# A minibinder against a Leptolinea muconolactone isomerase domain

The starting design was an 88-residue minibinder that laid two strands and a helix against a muconolactone isomerase domain-containing protein from Leptolinea. All structures and outcomes here reflect a prediction model's view of the interface, and none was measured in a lab.

Target sequence, possibly one domain of the protein: MEIENYPVQWNDVDPALLKAEARRVFDLQQADRIRQIHFRQDTKSAVIEWECDTEEEVRNLLDTFPLVQAGLIHFEIIPLIPYSGFNRLFR

Starting binder: HSLWFFNVLFPLPDGGPLFLQIGAENPAEAEQLMDAIFDVMGDPGLSQREKLERIAAILEEAIRRTRNPEVRRSAEEQLAEVRRALAQ

Predicted starting complex, target first:
Amino acid sequence: MEIENYPVQWNDVDPALLKAEARRVFDLQQADRIRQIHFRQDTKSAVIEWECDTEEEVRNLLDTFPLVQAGLIHFEIIPLIPYSGFNRLFR
Amino acid sequence: HSLWFFNVLFPLPDGGPLFLQIGAENPAEAEQLMDAIFDVMGDPGLSQREKLERIAAILEEAIRRTRNPEVRRSAEEQLAEVRRALAQ
């Protein structure tokens, strides 16, 4: 789940950075590492479903996101278990 | 028949960002649409309104060209979002 580190002034963000973010996400979808992306209606935050073996692998991939590297956003990882619908929030 | 999506965060001055999720029939089509839209977004000669108008035109062309009803529906949904922003 995407979380803005601070209220971001999106009008001040370089369009090239926004393109790089979209490209990175698209490339990961094409590589079958991202299964789905949803947007929460209440917070306007991205929720990414990953196809990865470990939480560490997901964190490593998230660290390659241009907006994460720029310090504008971060992600909380929520592990999903297919049988139980069990969810944990990491803060 | 799964669509290939890419995501656009379009900054707005008064209402926060506009989020678009644009679907294409295949990865090459998605890449072409993504490049076209971000070329518009990065054009310093266009006002914000002109950028939205160009993005709407890109979506309208995608709607005209596609024979895939899922692509058409997805593009129509996103075009409606762009038109609402233009009406602001």

The binder's Leu9, Pro11 and Pro17 gathered around target Trp10, while its Phe19 rested on target Phe39 and Lys44. From helix 1, binder Ala30, Met34 and Phe38 covered a helical stretch of the target from Leu18 to Phe26, and binder Glu31 paired with target Arg23.

Each mutant was made from, and compared with, the incumbent, meaning the best design up to that point.

## Helix 1 and the Trp10 patch

The first mutant modeled was D35E+G42V, and it appeared to leave binding about unchanged. Binder Asp35 had only grazed target Lys19, whereas the longer glutamate formed a salt bridge with target Arg23. Binder Val42 packed against target Pro15 and Lys19, where glycine had offered almost nothing. The added contacts brought no clear gain, and neither mutation was kept.

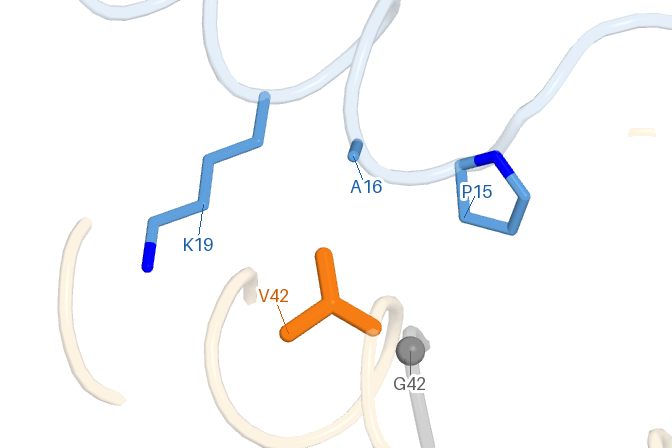
G42V beside target Pro15, Ala16 and Lys19, with the old side chain in gray, the new one in orange and target residues in blue. Throughout, dashed lines are the polar contacts of just the one model drawn; the text follows the consensus of the predictions, so the two can differ.

With L9E+P27Y, binding was expected to decrease. Binder Leu9 had lain against target Trp10, and binder Pro27 had brushed target Phe26 and Gln30. The mutant could not be placed reliably, so its contacts were unknown. A carboxylate beside an aromatic ring and near target Glu2 was a plausible liability, though the bulky tyrosine may also have mattered.

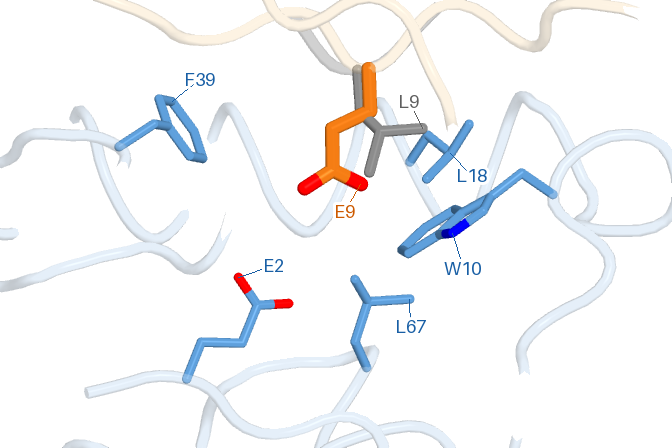
L9E among target Glu2, Trp10, Leu18, Phe39 and Leu67.

The D35A+M41K mutant's predicted engagement with the target fell sharply. Binder Asp35 had made only slight contact with target Lys19, as had binder Met41 with target Pro15 and Leu18. No dependable bound structure emerged. Removing an acid and adding a lysine may have suited this positively charged target helix poorly.

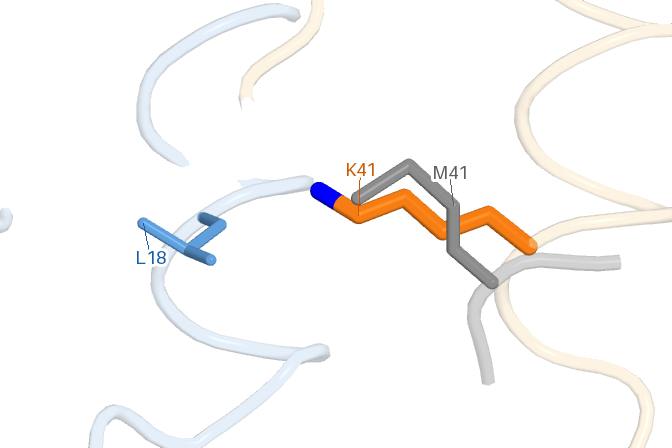
M41K next to target Leu18.

Modeling L9E+L12E suggested impaired binding. Originally, binder Leu9 covered target Trp10 and the backbone of binder Leu12 hydrogen-bonded to target Asn11, but the mutant's placement was uncertain. Both mutants carrying Glu9 had now lost ground, which cast suspicion on an acid there without isolating it.

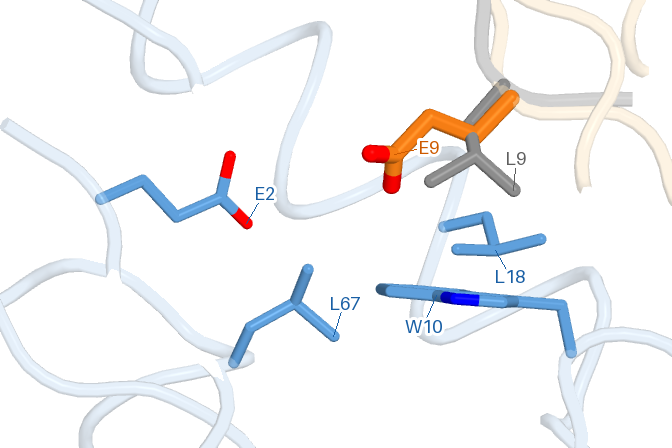
L9E with target Glu2, Trp10, Leu18 and Leu67.

For W4N+L9R, binding was expected to increase. Binder Asn4 hydrogen-bonded to target Gln30, on which the tryptophan had merely packed. Binder Arg9 kept leucine's contact with target Trp10 and added a salt bridge to target Glu2. Arginine can serve both roles, since its long stem packs while its tip carries charge. Binder Pro27 also settled onto target Gln30, although binder Met34 left target Ala22. The two mutations shared the credit and formed the new incumbent.

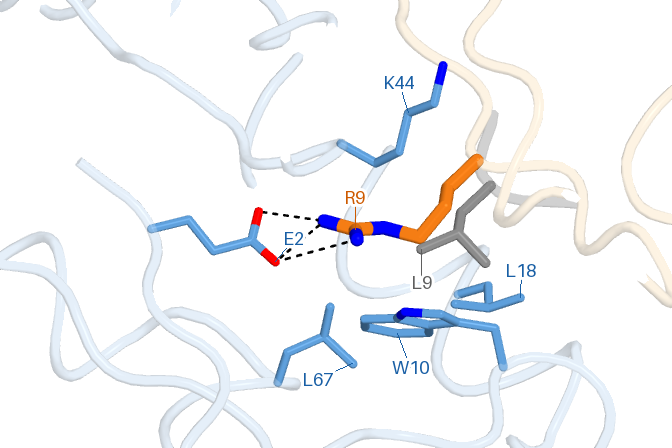
L9R among target Glu2, Trp10, Leu18, Lys44 and Leu67.

## Strand 1 and the Phe38 site

Engagement likely faded with R9L+F38I. Binder Leu9 still touched target Trp10 but could not pair with target Glu2. Binder Phe38 had spanned target Leu18, Lys19 and Ala22, and the smaller isoleucine reached only Lys19. That lysine also switched its salt bridge from binder Asp35 to Asp39. Either mutation could have caused the decline.

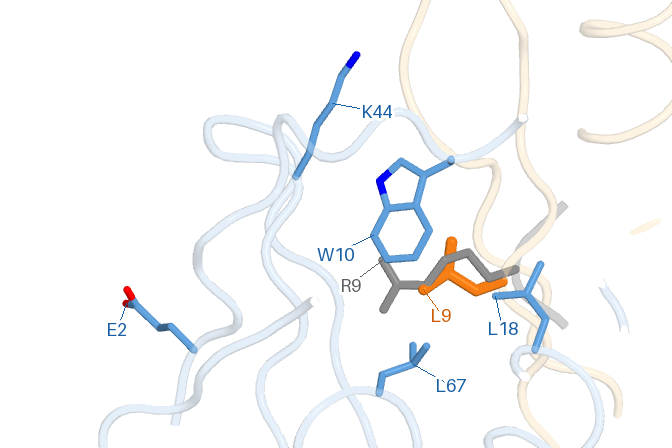
R9L with target Glu2, Trp10, Leu18, Lys44 and Leu67.

E31Y+F38L appeared in the model to weaken binding. Binder Tyr31 gave up glutamate's salt bridge to target Arg23, instead packing on target Phe26 and hydrogen-bonding to target Asp27. Binder Leu38 held target Lys19 and Ala22 but missed Leu18. New contacts from binder strand 1 to target Phe26 and Gln29 evidently did not compensate.

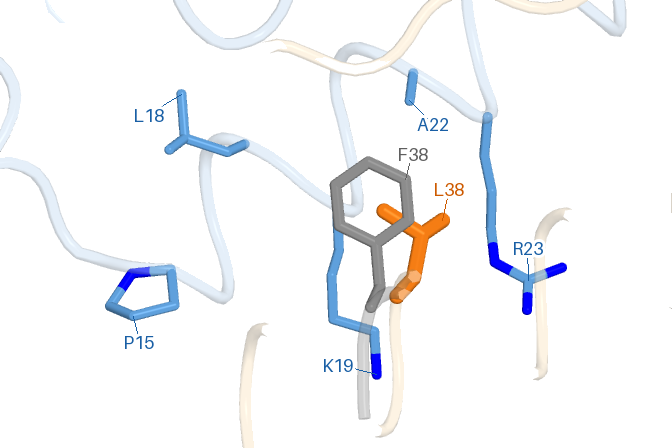
F38L facing target Pro15, Leu18, Lys19, Ala22 and Arg23.

With F6L alone, expected binding dropped below the incumbent's. Binder Phe6 had lightly touched target Phe26, while leucine made no stable target contact, though binder Arg9 picked up target Leu67. So small a contact change explained little. The ring may also have supported the binder's own fold.

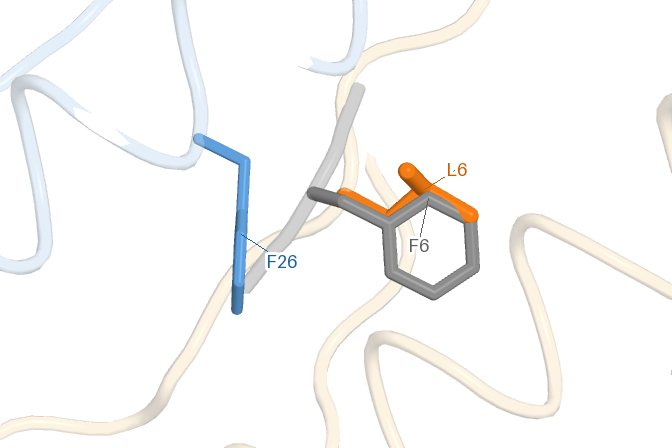
F6L near target Phe26.

Predicted engagement fell steeply for P11W+F19D. Binder Pro11 had nestled among target Trp10, Asn11 and Leu18, and binder Phe19 had covered target Phe39 and Lys44. The model found no convincing arrangement for the mutant. Tryptophan may have crowded the first site, and aspartate may have been too polar for the second.

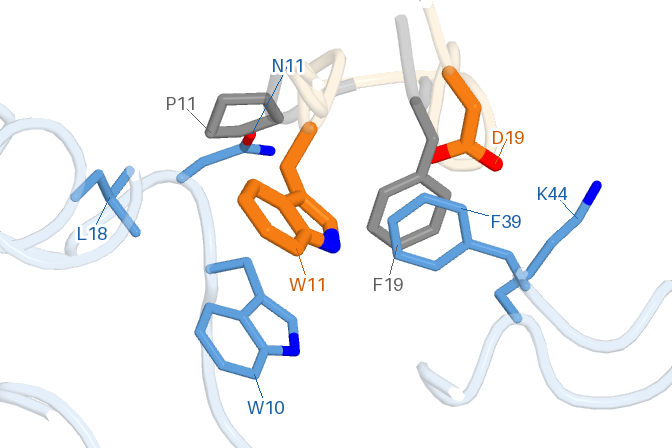
P11W+F19D with target Trp10, Asn11, Leu18, Phe39 and Lys44.

The modeled effect of F5Y+N7R was poorer binding. Binder Tyr5, like the phenylalanine before it, only skimmed target Phe26 and Gln29. Binder Arg7 retained asparagine's packing on target Phe39 and added both packing and a backbone hydrogen bond at target Ile37. These contacts did not account for the loss.

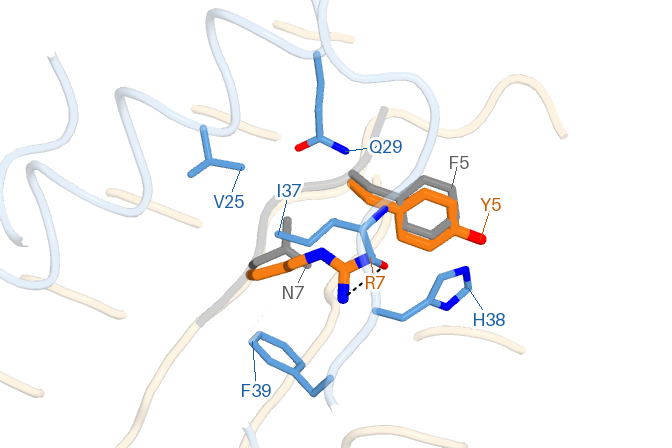
F5Y+N7R with target Val25, Gln29, Ile37, His38 and Phe39.

Binding was expected to decrease greatly with N7L+F38E. Binder Leu7 packed on target Ile37 as well as Phe39. Binder Glu38 kept target Lys19 and formed a salt bridge with Arg23, but abandoned the phenylalanine's contacts with Leu18 and Ala22. The bonds from binder Asn4 to target Gln30 and from binder Asp35 to target Lys19 also disappeared. All three replacements of Phe38 had lost target Leu18, suggesting that the ring's reach mattered, although none was tested alone.

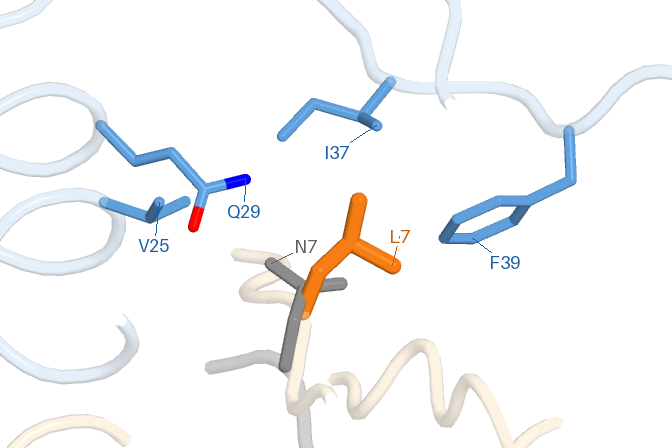
N7L among target Val25, Gln29, Ile37 and Phe39.

## The Asn11 contact and neighboring strands

The P13D mutant's engagement likely remained steady. In the binder's loop, proline and aspartate both made only marginal contact with target Asn11. The incumbent was retained.

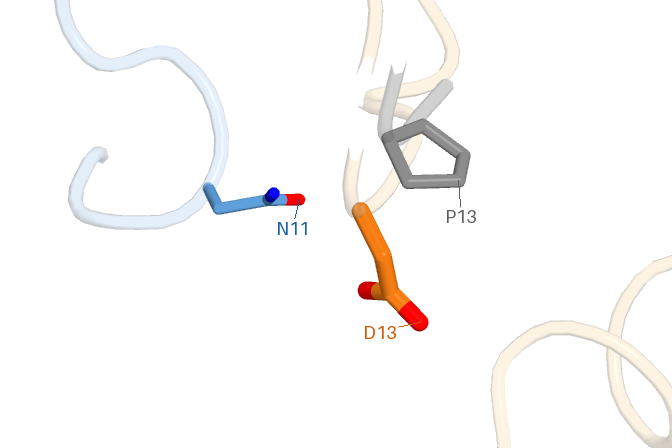
P13D beside target Asn11.

P13S likewise appeared to leave modeled binding unaffected, and was not kept. Binder Ser13 was just as peripheral to target Asn11 as proline had been. The two results suggested that this side chain contributed little.

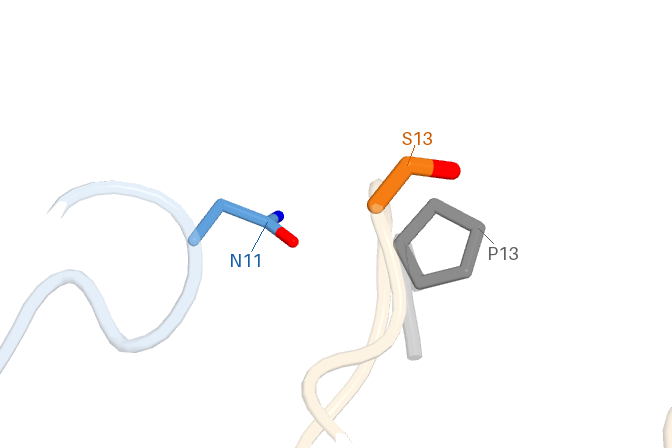
P13S beside target Asn11.

For R9L+P11F, the prediction was a decrease in binding. Binder Leu9 again forfeited the salt bridge to target Glu2. Binder Phe11 touched target Trp10 but lost proline's contacts with Asn11 and Leu18. Binder Leu12 also lost its backbone bond to target Asn11, and binder Pro17 came off target Trp10, as though the larger ring had pried this region apart.

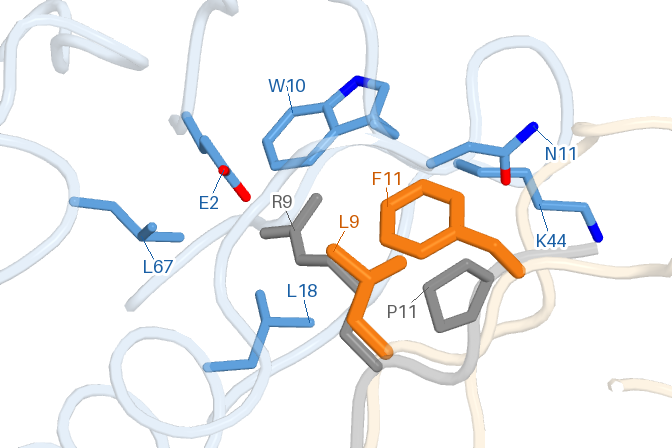
R9L+P11F with target Glu2, Trp10, Asn11, Leu18, Lys44 and Leu67.

Engagement likely intensified with F5W+F19P. Binder Trp5 still only skimmed target Phe26 and Gln29, and binder Pro19 packed on target Phe39 and Lys44 as phenylalanine had. The differences lay elsewhere. Binder Gly15 gained a backbone-to-backbone hydrogen bond with target Trp10, the bond to target Asn11 passed from binder Leu12 to Pro13, and binder Met34 regained target Ala22. A subtly reseated backbone may have been responsible. Both mutations were carried forward.

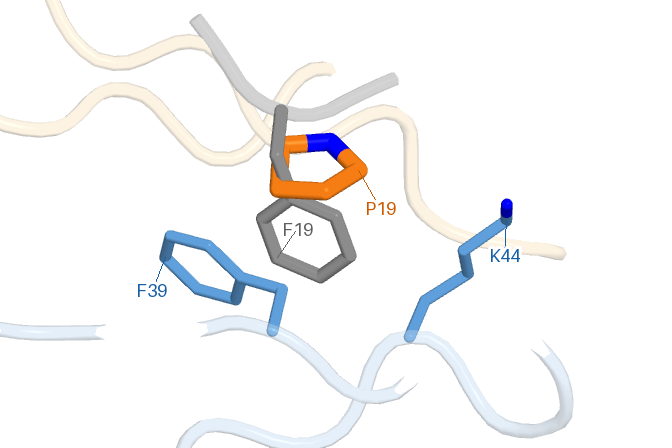
F19P against target Phe39 and Lys44.

P17M was modeled next and appeared to enhance binding. Binder Pro17 had touched only target Trp10, whereas methionine extended to Phe39 and Lys44 as well. Its flexible, nonpolar chain probably filled the space between the two aromatic rings. Binder Arg9 also gained contact with target Leu67. This mutant became the incumbent.

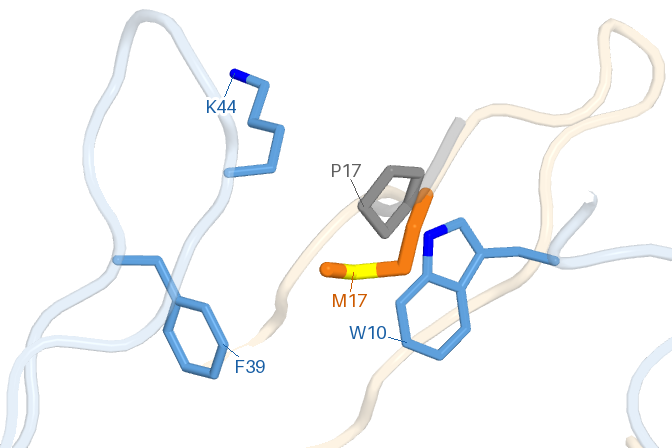
P17M among target Trp10, Phe39 and Lys44.

With L12V, binding was expected to decline. Binder Val12 made a backbone hydrogen bond to target Asn11, which leucine had by then scarcely touched. Binder Met41 gained packing on target Pro15 and Leu18, while binder Phe6 lost target Phe26. That loss may have outweighed the gains, but the contacts gave no clear explanation.

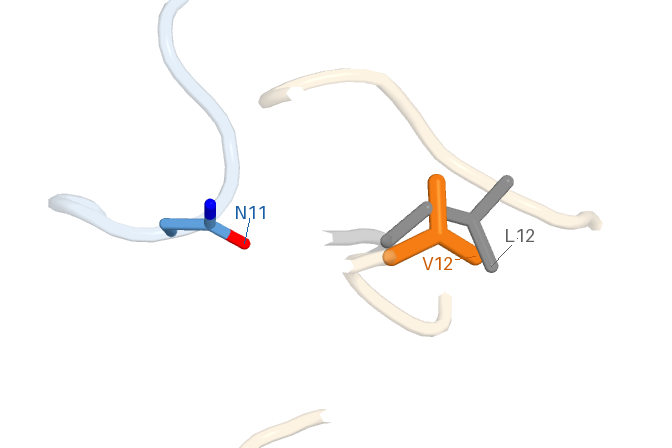
L12V next to target Asn11.

## The helix edge at Lys19

The D35N mutant's predicted engagement held level. Binder Asp35 had formed a salt bridge with target Lys19, and the neutral asparagine only brushed it. The pair therefore seemed dispensable, as salt bridges open to water often are. The incumbent stayed.

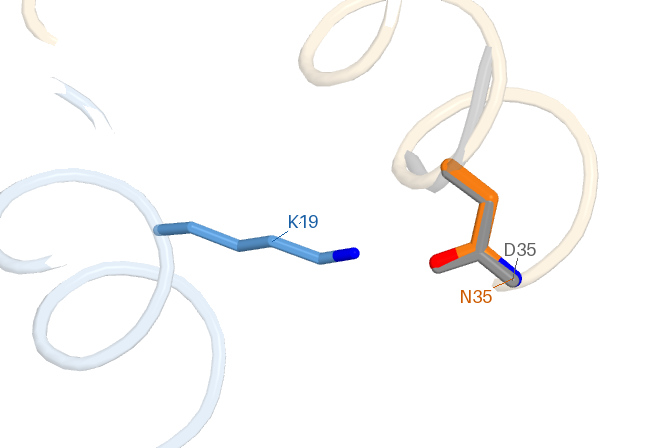
D35N beside target Lys19.

## What the target wants from a binder

The best design carried W4N+F5W+L9R+P17M+F19P. It was predicted to bind far better than the start, with a confidently modeled interface.

Final binder: HSLNWFNVRFPLPDGGMLPLQIGAENPAEAEQLMDAIFDVMGDPGLSQREKLERIAAILEEAIRRTRNPEVRRSAEEQLAEVRRALAQ

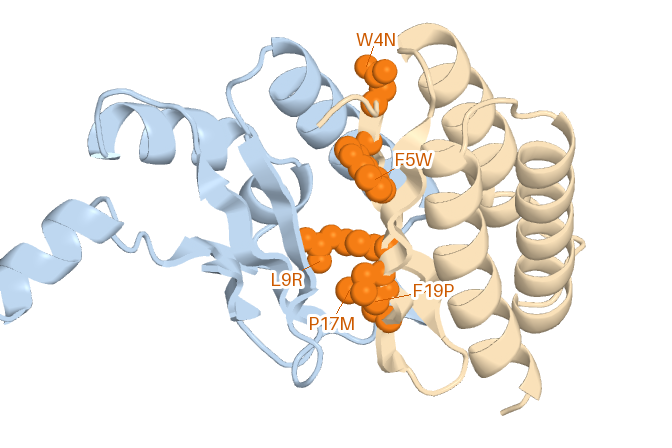
The final complex, with the target in pale blue, the binder in pale orange and side chains that differ from the start as orange spheres.

The predictions favored close packing around target Trp10 and Phe39. At binder position 9 they preferred arginine, which packed while pairing with target Glu2. Around it they favored compact proline at 11 and long, nonpolar methionine at 17, the only gain traced to a single mutation. Proline at 19 advanced together with tryptophan at 5, and backbone bonds from binder Pro13 and Gly15 secured target Asn11 and Trp10.

Along the target's helix, the models favored aromatic rings at binder positions 6 and 38, with Phe38 reaching target Leu18. Binder Ala30 and Met34 covered target Phe26. Polar support came from binder Glu31 to target Arg23, binder Asn4 to target Gln30, binder Asn7 to target Gln29, and binder Gln21 to the backbone of target Ile37. Binder positions 13 and 35 tolerated small polar replacements.

The predictions argued against leucine at binder position 6 and valine at 12. Less certainly, because these came in pairs, they disfavored acids at 9, 19 or 38, smaller aliphatic groups at 38, large rings at 11, longer side chains at 7 and lysine at 41. Extra contacts alone did not reliably improve predicted binding.